# Reshaping a nanobody against a Fido domain protein

The target, a Fido domain-containing protein from Lentilactobacillus: MNYLTKDDLIEINRLVIAAAQEGTVGVADPHGLETIVQQPSQQFFGREAYPNIWLKAAFLLQKITKKPVFFDGNKRTAFMATAFFLDLNNYSLKVSAQDGQDLVMETTLSADTEEQMVKIALFIKENSTLITR

The starting nanobody (VHH): QVQLVESGGGMVQPGGSLRLSCAASGFTFSDYTMSWVRRAPGKGPEWVSSISKSGRFKLYADSVKGRFTISRDNAKNTLYLQMNSLKPEDTALYYCAKGIGGKNWYKADWGQGTQVTVSS

Predicted structure:
């Protein structure tokens, strides 16, 4: 399993701000960012807290969306980080631009719960394909 | 001090390909997000693509997605844009930009540009 680093998330935020040509680059909550980076690979008693790629991807989407660790671009950063994480692990997230916006908006408006994370994970799994390289 | 020199433009027929290059000097190239921006005749600047400092992450405007590929070589301080399946609406002056996010993007360091003309 290949994970995004803290510097990767900062790079992705800078990239989405540059692409949007508006907003402020930067980390607003350094502690929150560190927590988000560490949790996808976290283990308790030899068991992974997020035991499959779909839950790990859903964690990134939900937590970056719900807990804005950047000054700006948190929603776009959450979506792009999720897509890049899947790509690092040989999956392509196949959603239209509208479906991606709807996913981020639903995540924004829903509760920050494990139940909701499982729903996000199922959606991501159903809309991802293995990359043949 | 900062210098960005674009090259590789020219005239091509629709469906053709071009590869743009941008030679960078006067700053630590590998520390910066880099972008391609274009200006069509009579239009304002349009963002085309950006690439993260490591080259691991890339974004494209919807109008070029699937046709253009941005890349960089941090060892050679060079930014690239591979342009395939070119269309007349891709006709523009193409600029390399040292990335500054947000409201101040217009204050980014720019090159002189390289002309791309797509016509029958």

Residues are numbered sequentially along each chain, without an antibody scheme. The site centres on a target helix carrying charged Asp7, Asp8, Glu11 and Arg14 beside nonpolar Ile12, Leu15 and Val16. Target Leu4, Met80 and Phe84 extend the nonpolar surface, and a loop beginning at Gln21 follows the helix.

All structures and outcomes here are computed, so experiments might tell a different story. Each design is made from, and compared with, the best so far, called the incumbent.

## 1. p.Gly102Leu

In the binder's CDR3, Gly102 forms a backbone-to-backbone hydrogen bond with target Gly23. With leucine there, computed binding goes down. Leu102 rests against target Gln21, while binder Ser52 and Ile100 reach target Leu15 and Val25, respectively. The added packing apparently cannot repay the lost bond.

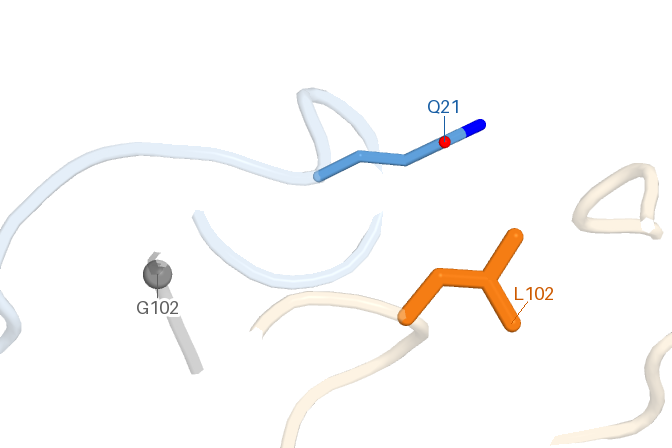
The p.Gly102Leu swap near target Gln21, with the old residue in gray overlaid on the new pose, the new side chain in orange and the target in blue. The close-ups each come from a single predicted structure, whose polar contacts are dashed; the text follows the consensus of the predictions, so the two can differ.

## 2. p.Phe57Leu

Phe57, in CDR2, nestles among target Leu4, Asp8, Glu11, Ile12 and Phe84. Predicted binding is far weaker with leucine, and the binder cannot be placed reliably. Being nonpolar seems insufficient here: the patch may need the ring's breadth.

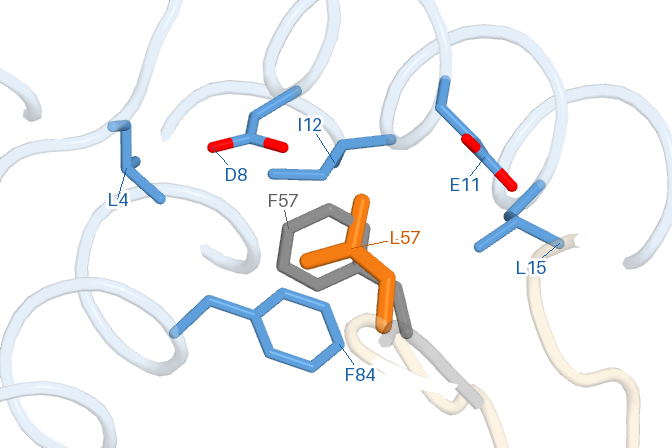
The p.Phe57Leu swap among target Leu4, Asp8, Glu11, Ile12, Leu15 and Phe84.

## 3. p.Ile51Trp

CDR2's Ile51 only grazes target Leu15. The tryptophan design is far inferior by the score and yields no dependable pose. This position usually faces into the nanobody's fold, so a bulky ring could distort CDR2.

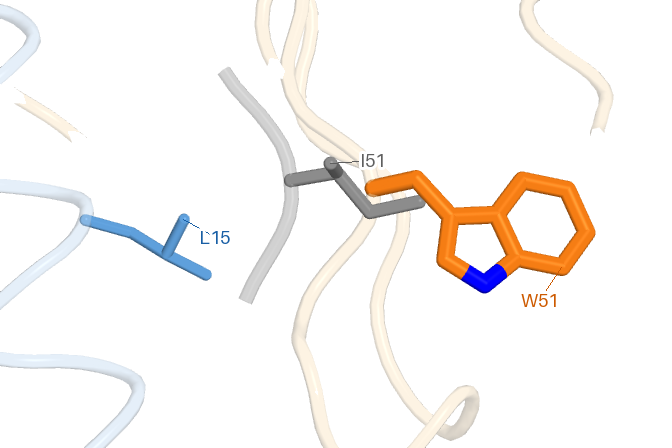
The p.Ile51Trp swap beside target Leu15.

## 4. p.Phe57Glu and p.Leu59Gly

Binder Phe57 covers the patch around target Ile12 and Phe84, and nearby Leu59 lies against target Leu15, Val16 and Met80. Computed binding drops sharply, leaving the pose uncertain. A charge on nonpolar surface and a deleted side chain could each be costly, but this design cannot separate them.

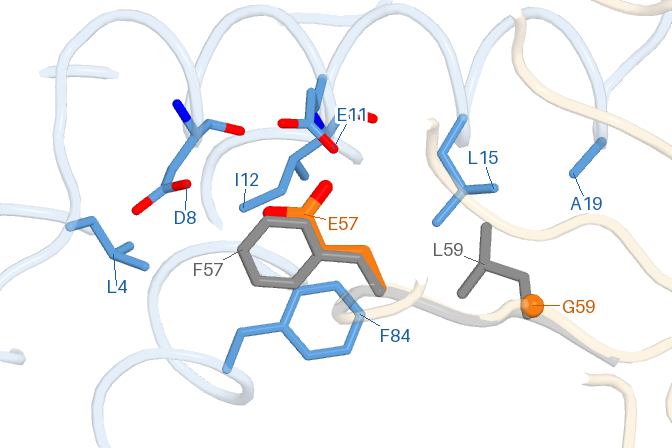
The p.Phe57Glu and p.Leu59Gly swaps overlaid on the earlier pose, with target residues including Ile12, Leu15 and Phe84.

## 5. p.Ile51Thr and p.Trp105Tyr

Binder Ile51 brushes target Leu15, while Trp105 in CDR3 leans on target Gln21. The modelled interface deteriorates. Both replacements keep those contacts, so the contacts do not explain the loss, and neither swap can be singled out.

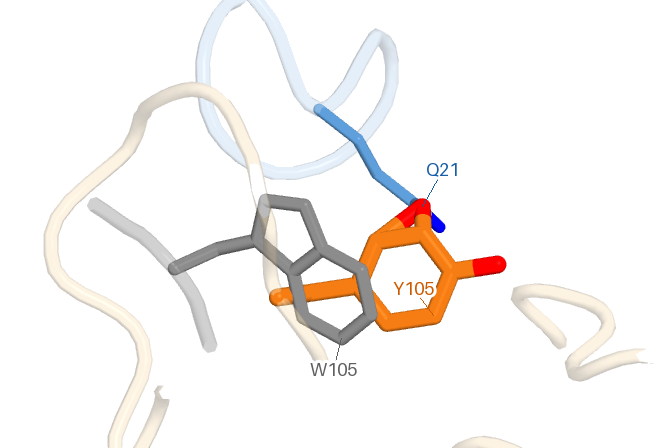
The p.Trp105Tyr swap next to target Gln21.

## 6. p.Ser54Lys

Ser54 in CDR2 hydrogen-bonds to target Glu11 through both backbone and side chain. The lysine design is predicted to bind more weakly. Lys54 finds no lasting partner, and binder Ser52 loses its bond to Glu11, although binder Thr33 gains one. A small, well-placed hydroxyl seems to serve this carboxylate better than an opposite charge on a long chain.

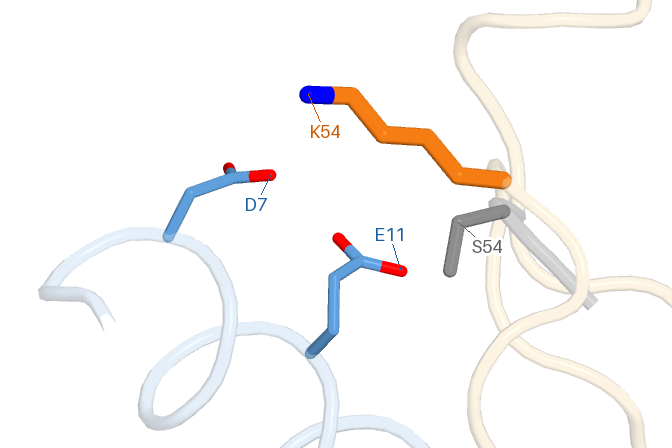
The p.Ser54Lys swap with target Asp7 and Glu11.

## 7. p.Leu59Gly

This swap alone removes the binder side chain that covers target Leu15, Val16 and Met80. Predicted binding is much weaker, and no trustworthy pose emerges. Leu59 thus matters even with Phe57 intact, probably for its nonpolar packing, though glycine may also loosen the backbone.

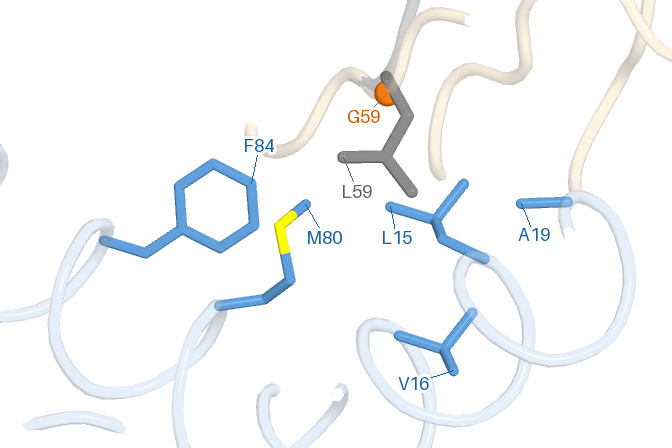
The p.Leu59Gly swap facing target Leu15, Val16, Ala19, Met80 and Phe84.

## 8. p.Trp105Leu

Binder Trp105 lies against target Gln21. With leucine, computed binding is essentially unchanged, and the incumbent stays. Leu105 only skims Gln21, suggesting that the large ring brings little net benefit.

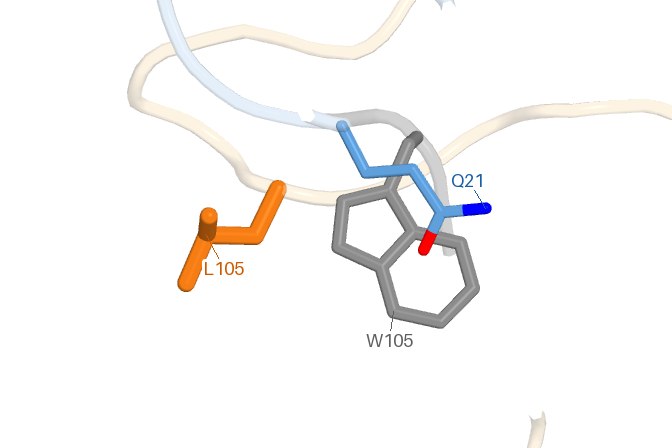
The p.Trp105Leu swap near target Gln21, with the old binder overlaid on the new pose.

## 9. p.Lys53Leu

Lys53 in CDR2 forms a salt bridge with target Asp7 and rests on Glu11, but sits near the like-charged target Arg14. The leucine design is inferior by the score. Leu53 keeps only the Glu11 contact, so removing the repulsion apparently does not make up for the lost bridge.

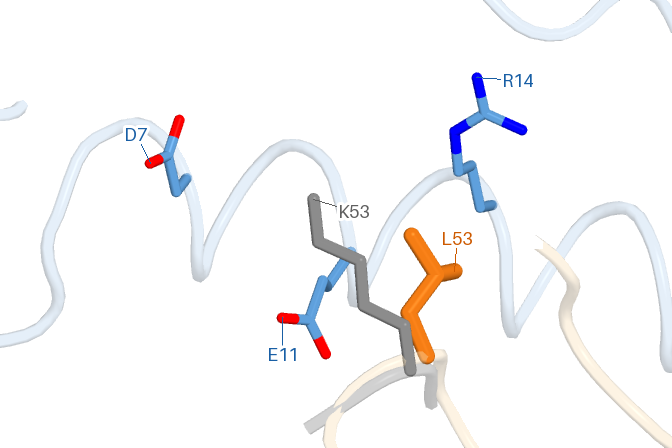
The p.Lys53Leu swap with target Asp7, Glu11 and Arg14.

## 10. p.Ser50Tyr and p.Leu59His

In CDR2, Ser50 lightly touches target Leu15, Ala18 and Ala19, while Leu59 covers target Leu15, Val16 and Met80. The modelled interface deteriorates badly, with no reliable placement. Tyrosine may crowd the helix, or histidine may be too polar for its patch, or both.

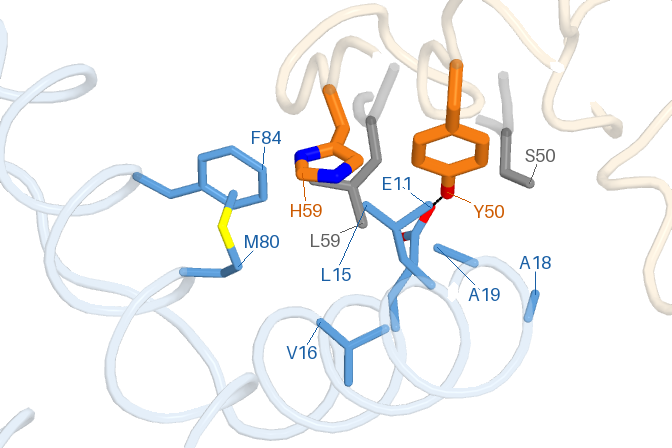
The p.Ser50Tyr and p.Leu59His swaps with target residues including Leu15, Val16, Ala18, Ala19 and Met80.

## 11. p.Ser52Asn and p.Gly102His

Binder Ser52 hydrogen-bonds to target Glu11, and binder Gly102 to the backbone of target Gly23. Predicted binding holds about level, so neither swap is kept. Both bonds vanish, as do those from binder Ser54 to Glu11. Packing may compensate: Asn52 meets target Glu11 and Leu15, Leu59 reaches target Phe84, and His102 grazes target Gln21.

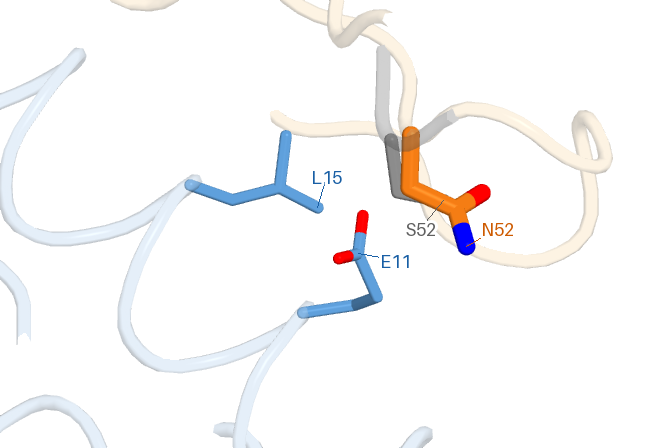
The p.Ser52Asn swap beside target Glu11 and Leu15.

## 12. p.Arg56Asn

CDR2's Arg56 makes a salt bridge with target Asp8. Computed binding goes down steeply with asparagine, and the pose becomes unreliable. The replacement lacks both charge and reach, which suggests that the bridge is an anchor.

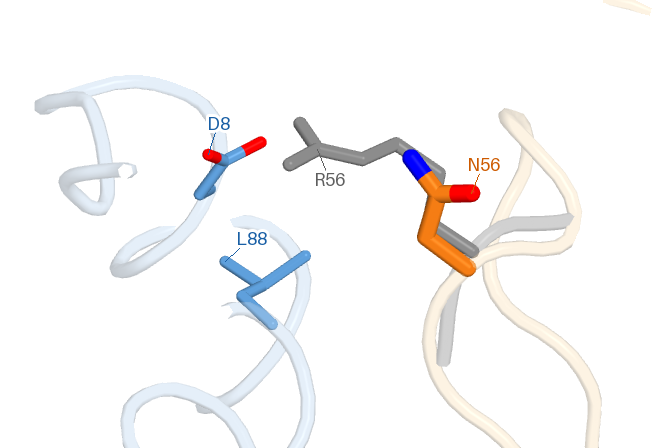
The p.Arg56Asn swap overlaid on the earlier pose, with target Asp8 and Leu88.

## 13. p.Lys53Tyr and p.Ile100Ser

Binder Lys53 bridges to target Asp7 and lies on Glu11 near Arg14, while CDR3's Ile100 has no persistent contact. This design is predicted to bind more tightly and replaces the starting sequence as the incumbent.

Tyr53 lies against target Glu11 and Arg14, and Ser100 has no steady partner. In CDR1, Asp31 gains a backbone hydrogen bond to target Arg14, and Thr33 settles against target Leu15 and Ala18. Tyrosine, unlike leucine, may turn a repulsion into useful packing, although this pair of swaps cannot assign the credit.

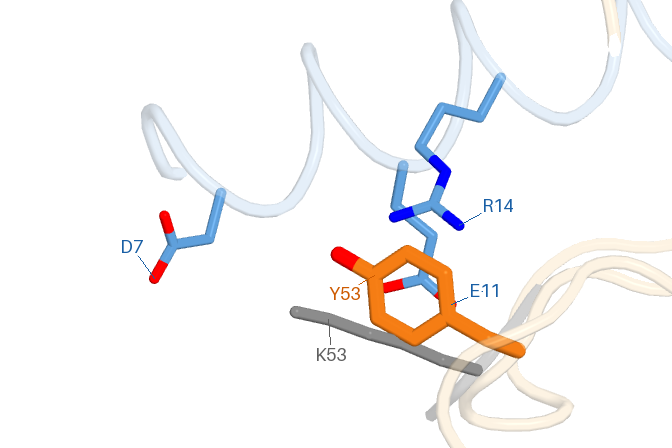
The p.Lys53Tyr swap with target Asp7, Glu11 and Arg14.

## 14. p.Tyr53Lys

Binder Tyr53, resting on target Glu11 and Arg14, reverts to lysine while Ser100 stays. Predicted binding is weaker. Lys53 touches Glu11 without recovering the salt bridge, and the new CDR1 contacts disappear, though framework Trp47 reaches target Gln21. The reversal isolates a contribution from tyrosine, which is retained.

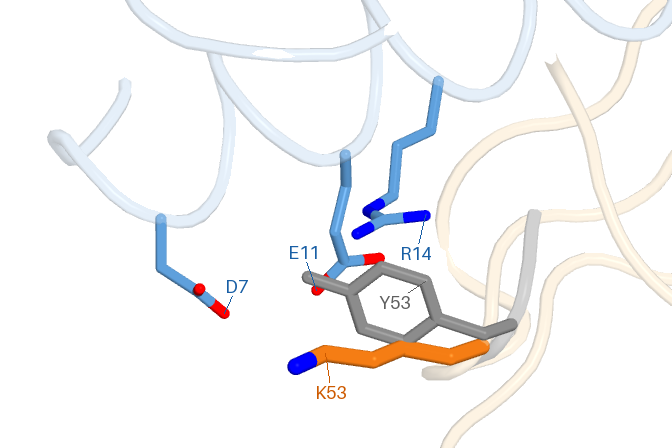
The p.Tyr53Lys swap with target Asp7, Glu11 and Arg14.

## 15. p.Trp105Lys

Binder Trp105 still leans on target Gln21. With lysine, computed binding goes up, giving a new incumbent. Lys105 merely brushes target Gly23 and Thr24, but binder Asn104 now pairs its backbone with that of target Val25, and binder Tyr106 meets target Ile17 and Ala18. The benefit probably comes from CDR3 settling differently, since the lysine forms no salt bridge with the target.

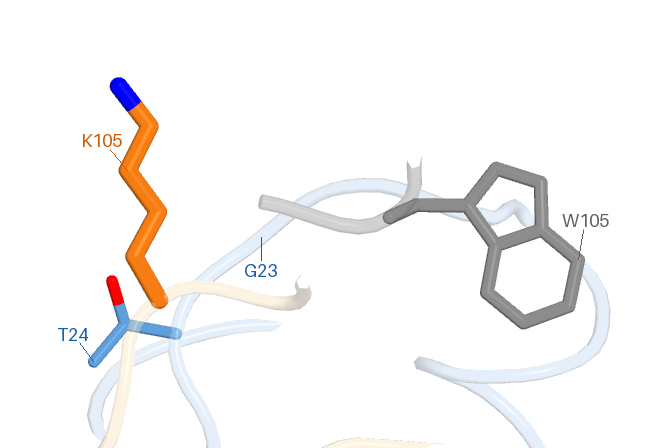
The p.Trp105Lys swap near target Gly23 and Thr24, with the old binder overlaid on the new pose.

## 16. p.Asn104Gly

Asn104 in CDR3 holds target Val25 through a hydrogen bond between backbones. The modelled interface improves, and the swap is carried forward. Gly104 preserves that bond, and binder Ser100 gains a backbone hydrogen bond to target Arg14. Glycine's wider range of backbone angles may let the loop fit with less strain.

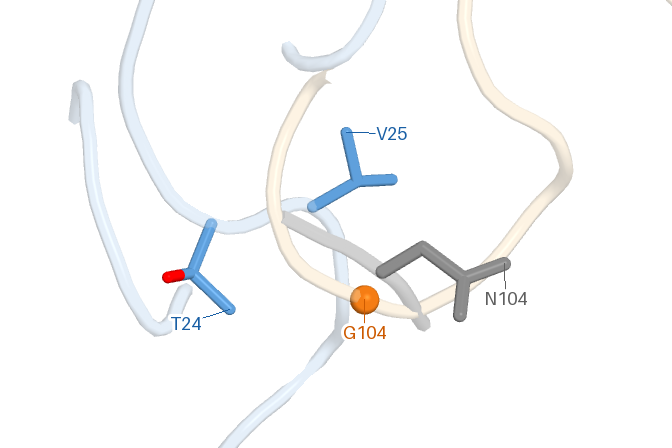
The p.Asn104Gly swap beside target Thr24 and Val25.

## 17. p.Ser54Tyr

Binder Ser54 bonds to target Glu11 through its backbone and hydroxyl. The tyrosine design is predicted to bind more weakly, so the incumbent stands. Tyr54 scarcely reaches Glu11, and binder Ser100 loses its bond to target Arg14. As with lysine, a large side chain seems to disrupt the close hydrogen bonding here.

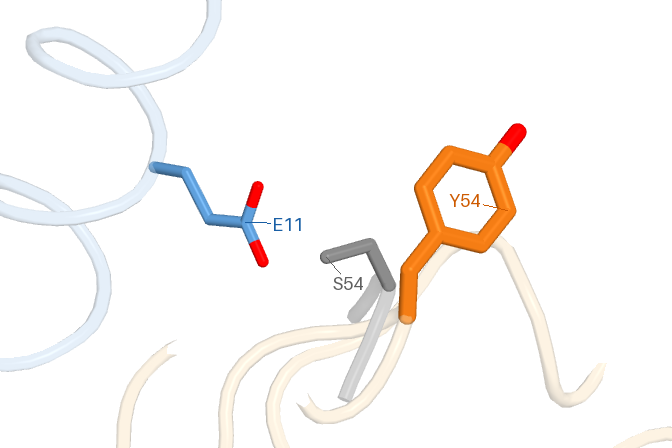
The p.Ser54Tyr swap next to target Glu11.

## What this target wants

Design 16 is the best overall, with far stronger predicted binding than the start and a confidently modelled interface. It carries p.Lys53Tyr, p.Ile100Ser, p.Asn104Gly and p.Trp105Lys.

Its sequence: QVQLVESGGGMVQPGGSLRLSCAASGFTFSDYTMSWVRRAPGKGPEWVSSISYSGRFKLYADSVKGRFTISRDNAKNTLYLQMNSLKPEDTALYYCAKGSGGKGKYKADWGQGTQVTVSS

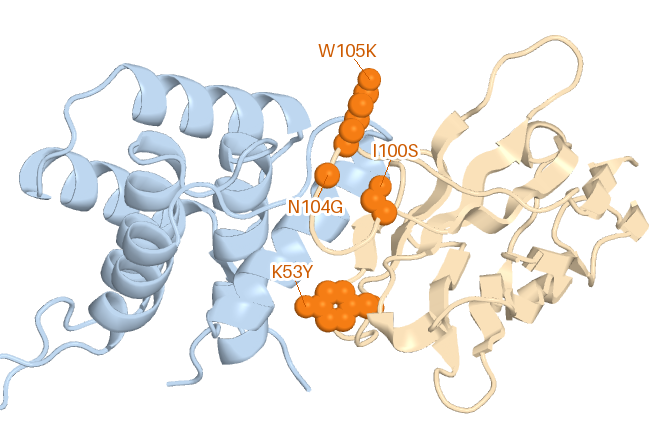
The whole final complex, with the target in pale blue, the binder in pale orange and side chains that differ from the start as orange spheres.

The predictions favor a largely preserved CDR2: aromatic Phe57 and aliphatic Leu59 on the nonpolar surface, positive Arg56 opposite target Asp8, and small hydroxyl-bearing Ser54 at target Glu11. Binder Ser52 also bonds to Glu11 but appears more tolerant. At binder position 53, tyrosine lying against target Arg14 is preferred to lysine or leucine.

In CDR3, the predictions favor a close backbone fit, with Gly104 paired to target Val25 and lysine at binder position 105. In that arrangement, binder Tyr106 spans target Ile17, Ala18, Gln21 and Glu22, hydrogen-bonding to Gln21 and, backbone to backbone, to Gly23.

They disfavor large side chains at binder positions 51 and 54, leucine at 102, shrinking Phe57 or Leu59, and giving up the Arg56 salt bridge.